Interviewer: The target is a glutaredoxin family protein from Flaviflexus, with this sequence: MYTLVVRQGCHLCEQAEISLSQLESETGLEWRSVDIDSDTRLASYSDILPVLLEGEKMKASLTSSKAALARATRPGMITRIKNSLQLN

The starting binder is this nanobody: QVQLQESGGGLVQAGGSLRLSCTTSGRTSNFAMSSWFRQAPGEEREFVGAIFWSGGNTYYADSVKGRFTISRDNAKNTFYLQMNSLKTEDTAVYYCAARRLRGSIYSDRYDYWGQGTQVTVSS

The predicted pose of the binder on its target:
């Protein structure tokens, strides 16, 4: 489960939500969003929005790129190389 | 409880235009994003476009960009999909959906979906 930290009216945040919606439709990615201004514990993220979290771990920030978000939500590159070469 | 209902589907010739409506009932004050999806027989559901309620910004899939336009009418609790320059590959059931963003760590996990309206584009 991934959480996207956003602010209402943030253009980059909106683009990231669209990218995650597309990834959800393509891969079954599970995600949700949270409004930074509704939780004071998130205030430290305000300068780097949007922020993608897995649990409490930051996976991405300051990006709406579908490719970057896809990479941040997949197994590491070593796992991908092994699968491509069928060395698992 | 929130209900979404699409209308305006039908048969149209390629190159033509059609306007879909999505009307909401019940409590609608918490929507963050409303969107259109479509699904052709035997295919996965495809994102078409979205509108964010806070600023009215719109976003579109590449396959429809420049041909489709999303707008809203807050007074009628309705948002629209204007489809121009229709192609046979636009034939699908079109669904409207909405997602809420709440004042917590997590959004409301309920997506609200309409029942779908058929759009058929003939050559």
């Amino acid at each position: 489960m991934y959480t996207l930290v956003v602010r209402q009216g943030c253009h980059l945040c909106e683009q990231a939500e669209i990218s995650l919606s597309q990834l959800e439709s393509e891969t079954g990615l599970e995600w949700r969003s949270v409004d930074i201004d509704s939780d004071t514990r998130l205030a430290s993220y305000s300068d780097i929005l949007p922020v993608l979290l897995e649990g409490e771990k930051m996976k991405a920030s300051l990006t709406s790129s579908k490719a970057a978000l896809a990479r941040a939500t997949r197994p590491g590159m070593i796992t991908r190389i092994k699968n491509s070469l069928q060395l698992n | 409880q929130v209900q979404l209902q699409e209308s305006g589907g039908g048969l149209v010739q390629a190159g033509g235009s059609l306007r879909l409506s999505c009307t909401t009932s019940g409590r609608t004050s918490n929507f963050a994003m409303s969107s259109w999806f479509r699904q052709a027989p035997g295919e996965e559901r495809e994102f078409v476009g979205a509108i964010f309620w806070s600023g009215g910004n719109t976003y579109y899939a590449d396959s429809v960009k420049g041909r489709f336009t999303i707008s809203r009418d807050n007074a009628k609790n309705t948002f629209y999909l204007q489809m121009n320059s229709l192609k046979t590959e636009d034939t699908a059931v079109y669904y409207c959906a909405a997602r809420r963003l709440r004042g917590s760590i997590y959004s409301d996990r309920y997506d609200y979906w309409g029942q779908g309206t058929q759009v058929t584009v003939s050559s």

Designer: All structures and binding outcomes here are computed predictions, not measurements.

Interviewer: What does R102L, in the binder's CDR3 loop, do?

Designer: The mutant is expected to be a much weaker binder than the starting design. The arginine only grazes target D35 and S38, yet with leucine no reliable pose emerges. Losing a positive charge near an acidic target may matter, but such faint contacts don't explain the size of the drop.

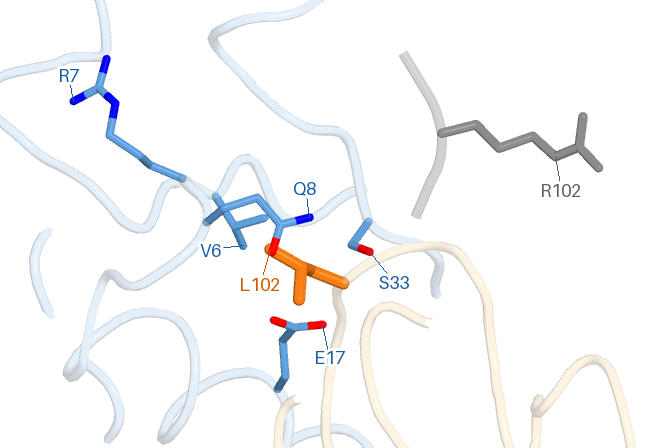
R102L is overlaid on the earlier pose, with the old side chain gray, the new one orange, and target V6, R7, Q8, E17 and S33 blue. The close-ups each come from a single predicted structure, whose polar contacts are dashed; some don't hold up in repeat predictions, and the text doesn't count them.

Interviewer: And F52H+G103L?

Designer: It is also expected to bind much more weakly. In CDR2, F52 rests against E14, E17 and I18 on a target helix, while G103 in CDR3 just brushes target S38. The mutant can't be placed with confidence. Histidine offers less nonpolar surface and leucine restricts a flexible loop position, so either could be responsible.

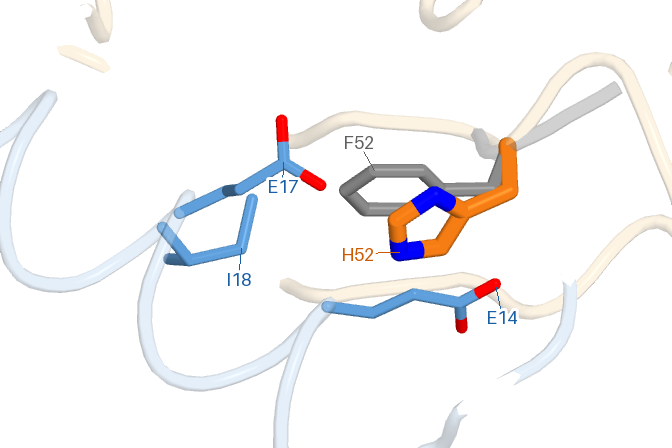
F52H is overlaid on the earlier pose beside target E14, E17 and I18.

Interviewer: How about F52K+R99V?

Designer: A far weaker binder is expected, with no dependable pose. The aromatic ring at binder position 52 goes, and so does the CDR3 arginine that forms a salt bridge with target E24 and lies against target W31. Valine is short and uncharged, so it is unlikely to fill that role, but the two losses can't be separated.

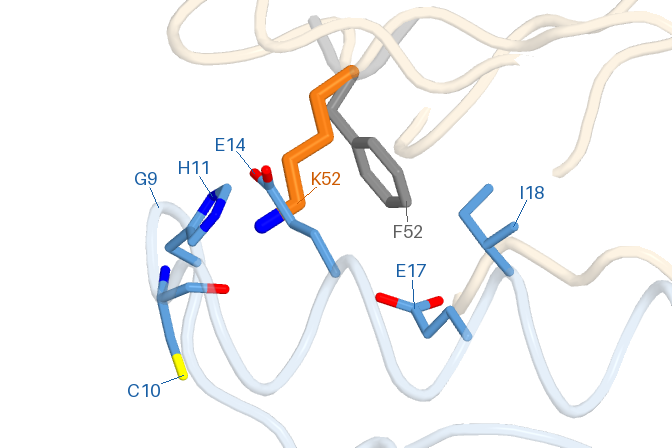
F52K is overlaid on the earlier pose near target H11, E14, E17 and I18.

Interviewer: What happens with Y59H+S104F?

Designer: This one is expected to be a weaker binder. Y59 in CDR2 hydrogen-bonds to target H11 and E14 and also packs against Q15 and I18 on that helix. Binder S104 only skims target V34 and S38. A shorter ring at 59 or added bulk at 104 might hurt, though the mutant's pose is too uncertain to tell.

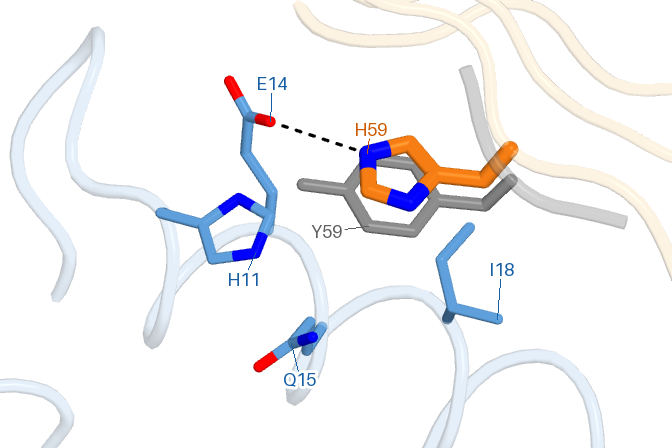
Y59H is shown with target H11, E14, Q15 and I18.

Interviewer: And Y59T, on its own?

Designer: Predicted binding is about unchanged, so the starting design remains the current lead. Threonine gives up both hydrogen bonds and keeps only the contact with target I18, and the binder adopts a different pose. That suggests the tyrosine isn't indispensable, perhaps because the shift compensates.

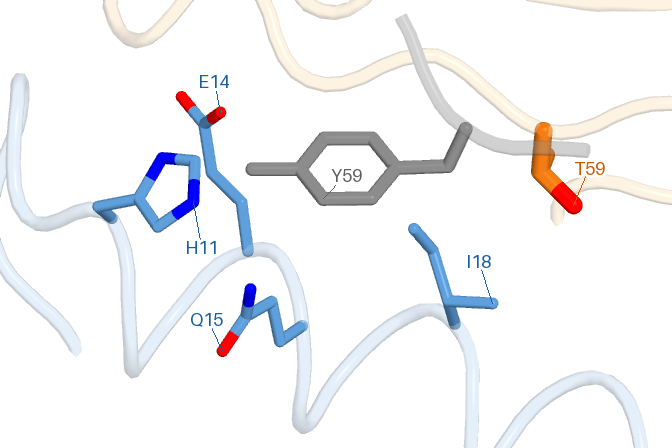
Y59T is shown with target H11, E14, Q15 and I18.

Interviewer: What about R102L+D111K?

Designer: That is expected to be a much stronger binder, and it becomes the current lead, with both substitutions carried forward. In CDR3, D111 puts a negative charge close to target E24, which is also negative. K111 instead sits against target S21 and E24, and the binder's framework residue F37 gains a contact with that serine. Binder L102 only grazes target R32. Since R102L alone fares badly, the charge reversal probably drives the gain by relieving repulsion, although D111K isn't tried alone.

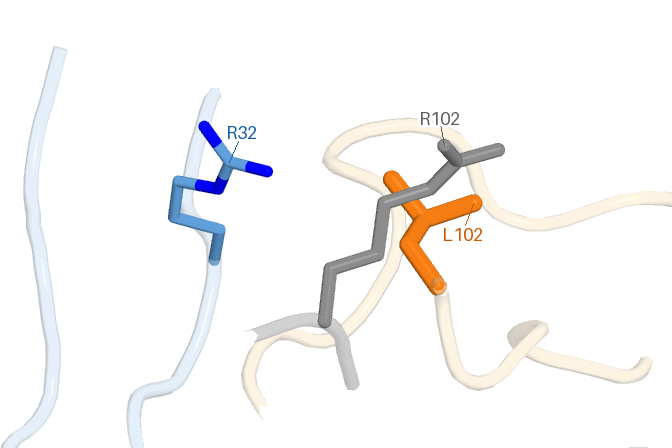
R102L is shown near target R32, with the old binder overlaid on the new pose.

Interviewer: From there, what does S104L+S107P do?

Designer: Expect a much weaker binder than the current lead, with no trustworthy pose. Binder S104 has no stable contact, but S107 hydrogen-bonds to R32 and S33 on a target strand, partly backbone to backbone. Proline lacks both the hydroxyl and the backbone NH, so it could break that pairing, though the leucine may also be at fault.

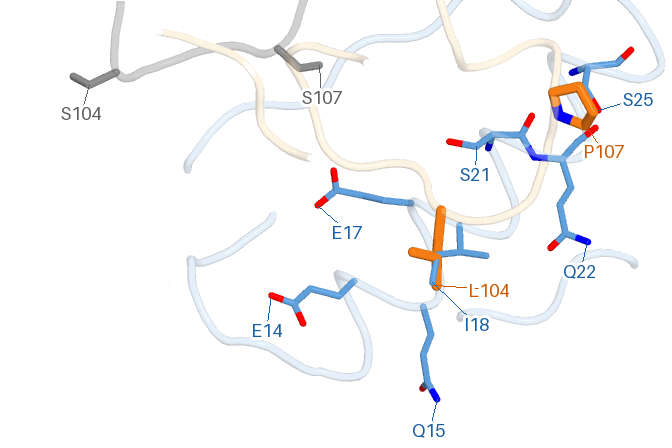
S104L+S107P is overlaid on the earlier pose, with target residues including E14, I18, S21 and S25.

Interviewer: How does G55T fare?

Designer: It is expected to be a weaker binder. This CDR2 glycine has no lasting contact, whereas threonine hydrogen-bonds to target E14. Binder R45 gains a backbone hydrogen bond to target S25, and target S21 picks up binder F47 and Y110 while losing binder F37. The contacts alone don't explain the decline; perhaps the loop needs glycine's flexibility.

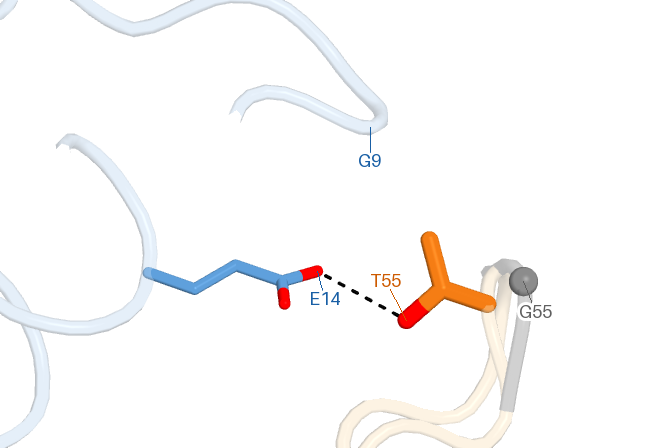
G55T is shown with target G9 and E14.

Interviewer: And combined, as G55T+S104L?

Designer: Again a weaker binder than the current lead is expected. T55 makes the same hydrogen bond to target E14, L104 brushes target D35, and binder F37 leaves target S21. Adding a hydrogen bond evidently doesn't guarantee a better prediction.

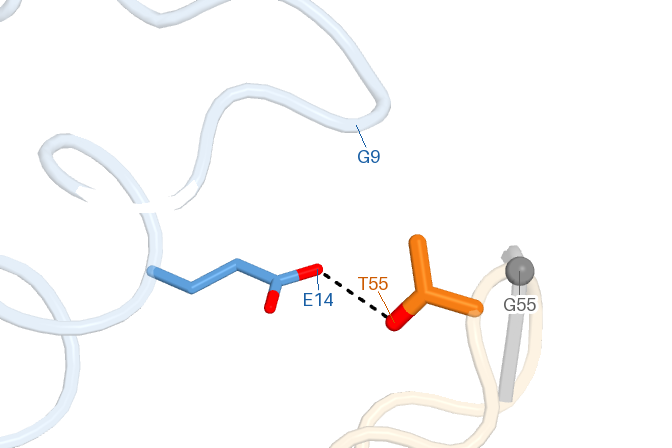
G55T in the double mutant is shown beside target G9 and E14.

Interviewer: What about S104L alone?

Designer: The mutant is expected to bind far more weakly, and its pose is unresolved. The serine has no steady contact to lose, so the cause may lie in the loop's shape. The contacts don't reveal why the drop is smaller alongside G55T.

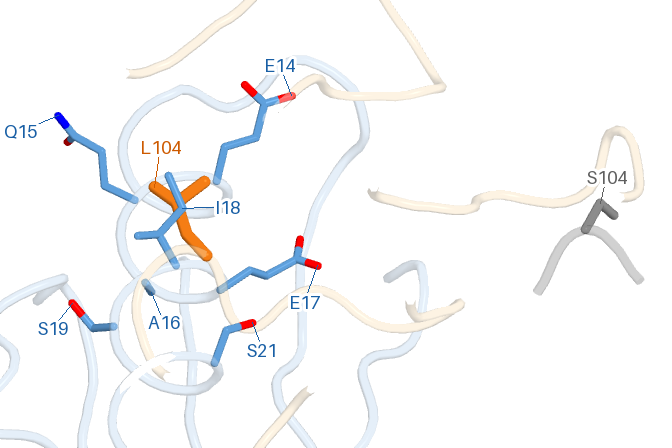
S104L is overlaid on the earlier pose, with target residues including E14, E17, I18 and S21.

Interviewer: What does Y59R+R109I give?

Designer: A much weaker predicted binder, which can't be placed reliably. In the current lead, Y59 hydrogen-bonds to target H11 and E14, and R109 in CDR3 rests on target M1. Arginine might seem a good partner for target E14, but it can't pack like a ring. Neither substitution is isolated, so the cause stays open.

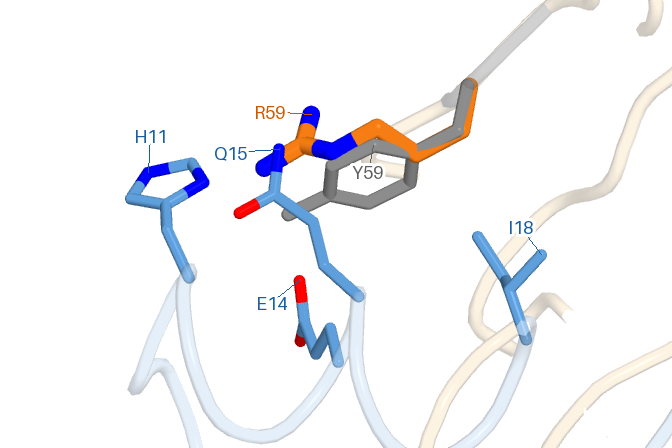
Y59R is overlaid on the earlier pose beside target H11, E14, Q15 and I18.

Interviewer: And S107P+D108T?

Designer: This too is expected to be a much weaker binder, without a settled pose. Binder D108 only lightly touches target W31 and R32, so I suspect the loss of S107's hydrogen bonds to that strand. Both mutants containing S107P fare badly, but each carries another substitution.

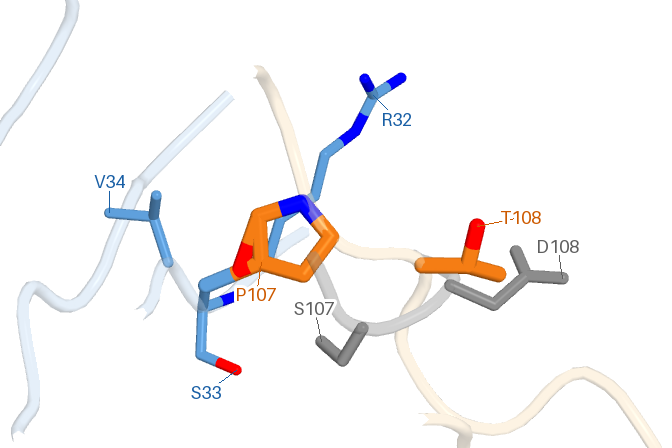
S107P+D108T is shown with target R32, S33 and V34.

Interviewer: How about I105R+Y106D?

Designer: Binding is expected to be far weaker. In CDR3, I105 pairs its backbone with target D35 and leans on target S38, while Y106 covers target R32 and V34. Making both side chains charged leaves no convincing pose. Losing the tyrosine's broad packing surface is one plausible cause.

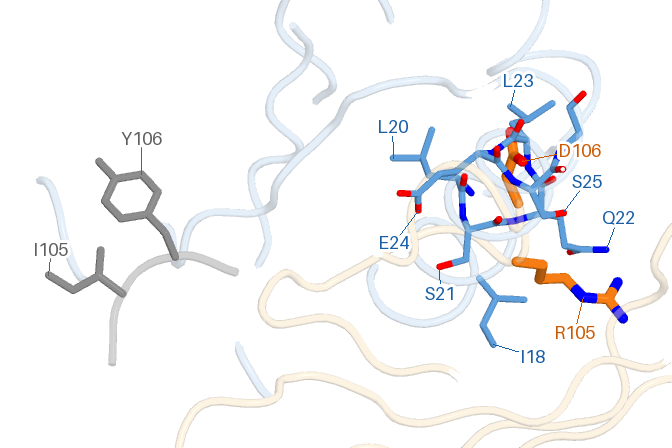
I105R+Y106D is overlaid on the earlier pose, with target residues including I18, S21, E24 and S25.

Interviewer: What happens with S54R?

Designer: A weaker binder is expected. This CDR2 serine hydrogen-bonds to Q8 in a target loop. Arginine keeps that bond and adds packing, but binder F37 loses target S21. The longer side chain may nudge the binder away from a better fit elsewhere.

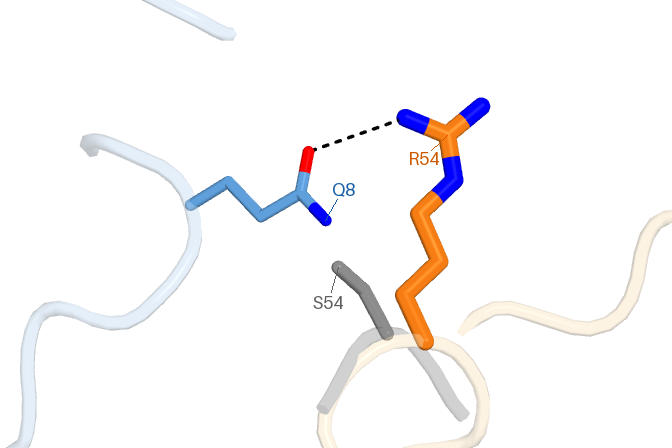
S54R is shown with target Q8.

Interviewer: And G103P?

Designer: It is expected to be a much weaker binder, with an uncertain pose. The glycine makes no steady contact in the current lead, so I infer a backbone effect: proline's ring forbids many of the shapes glycine allows.

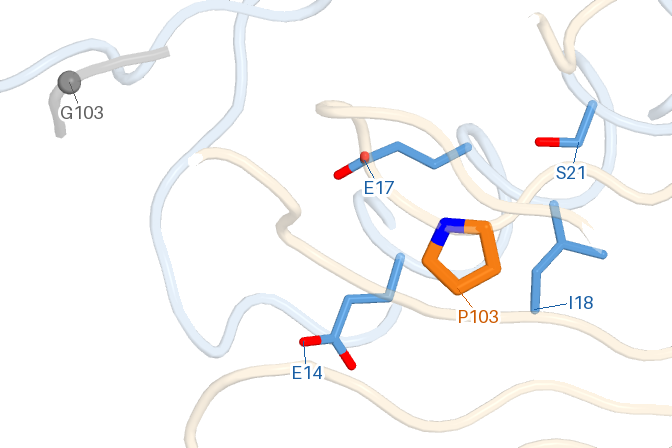
G103P is overlaid on the earlier pose with target E14, E17, I18 and S21.

Interviewer: What about S54Q+Y59Q?

Designer: Much weaker binding is predicted, and no clear pose forms. The pair alters the binder's hydrogen-bond partners for target Q8, H11 and E14, and removes the ring lying against target Q15 and I18. Glutamine can hydrogen-bond, but its flexibility may suit either site poorly.

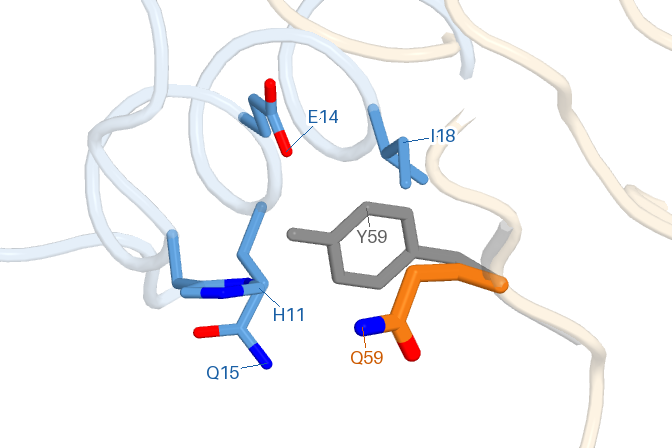
Y59Q is overlaid on the earlier pose beside target H11, E14, Q15 and I18.

Interviewer: How does I105S fare?

Designer: It is expected to be a stronger binder and becomes the current lead. Isoleucine's backbone bond to target D35 and its packing against target S38 both go, and serine makes no steady contact. Elsewhere, binder M33, F47 and S104 gain contacts with target W31, S21 and D39, respectively, while binder F37 and Y59 lose target S21 and Q15. The benefit seems indirect, with a small polar residue perhaps letting CDR3 resettle.

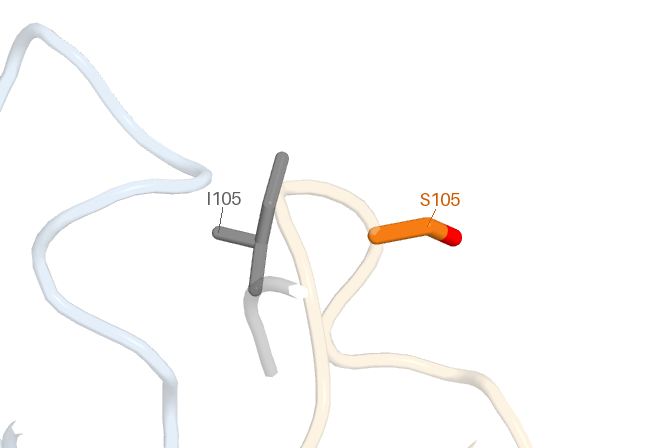
I105S is shown with the old binder overlaid on the new pose and no target residue close enough to draw.

Interviewer: Which design comes out best overall?

Designer: R102L+I105S+D111K, which has a confidently modelled interface and is expected to be a much stronger binder than the start. Its sequence is: QVQLQESGGGLVQAGGSLRLSCTTSGRTSNFAMSSWFRQAPGEEREFVGAIFWSGGNTYYADSVKGRFTISRDNAKNTFYLQMNSLKTEDTAVYYCAARRLLGSSYSDRYKYWGQGTQVTVSS

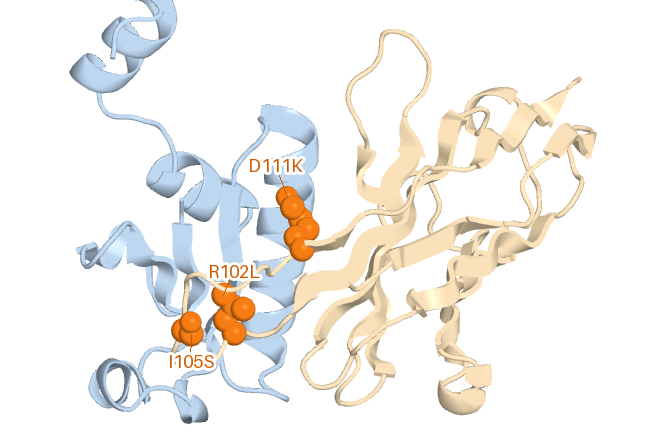
The whole final complex shows the target in pale blue and the binder in pale orange, with R102L+I105S+D111K as orange spheres.

Interviewer: So what does this target want from a binder?

Designer: The predictions favor covering two surfaces. On the target helix, the binder's aromatic F47, F52 and Y59 gather around target I18, while binder N57 and Y59 hydrogen-bond to target E14, though threonine is tolerated at 59 in the starting design. Along the target's W31 to D35 strand, binder M33, L101, L102, Y106 and Y110 supply nonpolar and aromatic packing. L102 also pairs its backbone with that strand, but leucine there is favored only in designs that include K111.

Charge is the clearest lesson. The predictions favor positive side chains at binder positions 99 and 111: both form salt bridges with target E24, and K111 also reaches target E30. They also favor small binder residues at the loop positions tried, with serine at 54, 104 and 105 and glycine at 55 and 103. They disfavor an acid facing target E24, leucine at 104 and proline at 103. Proline at 107 and replacing F52 or Y106 look risky too, though that evidence comes only from paired substitutions.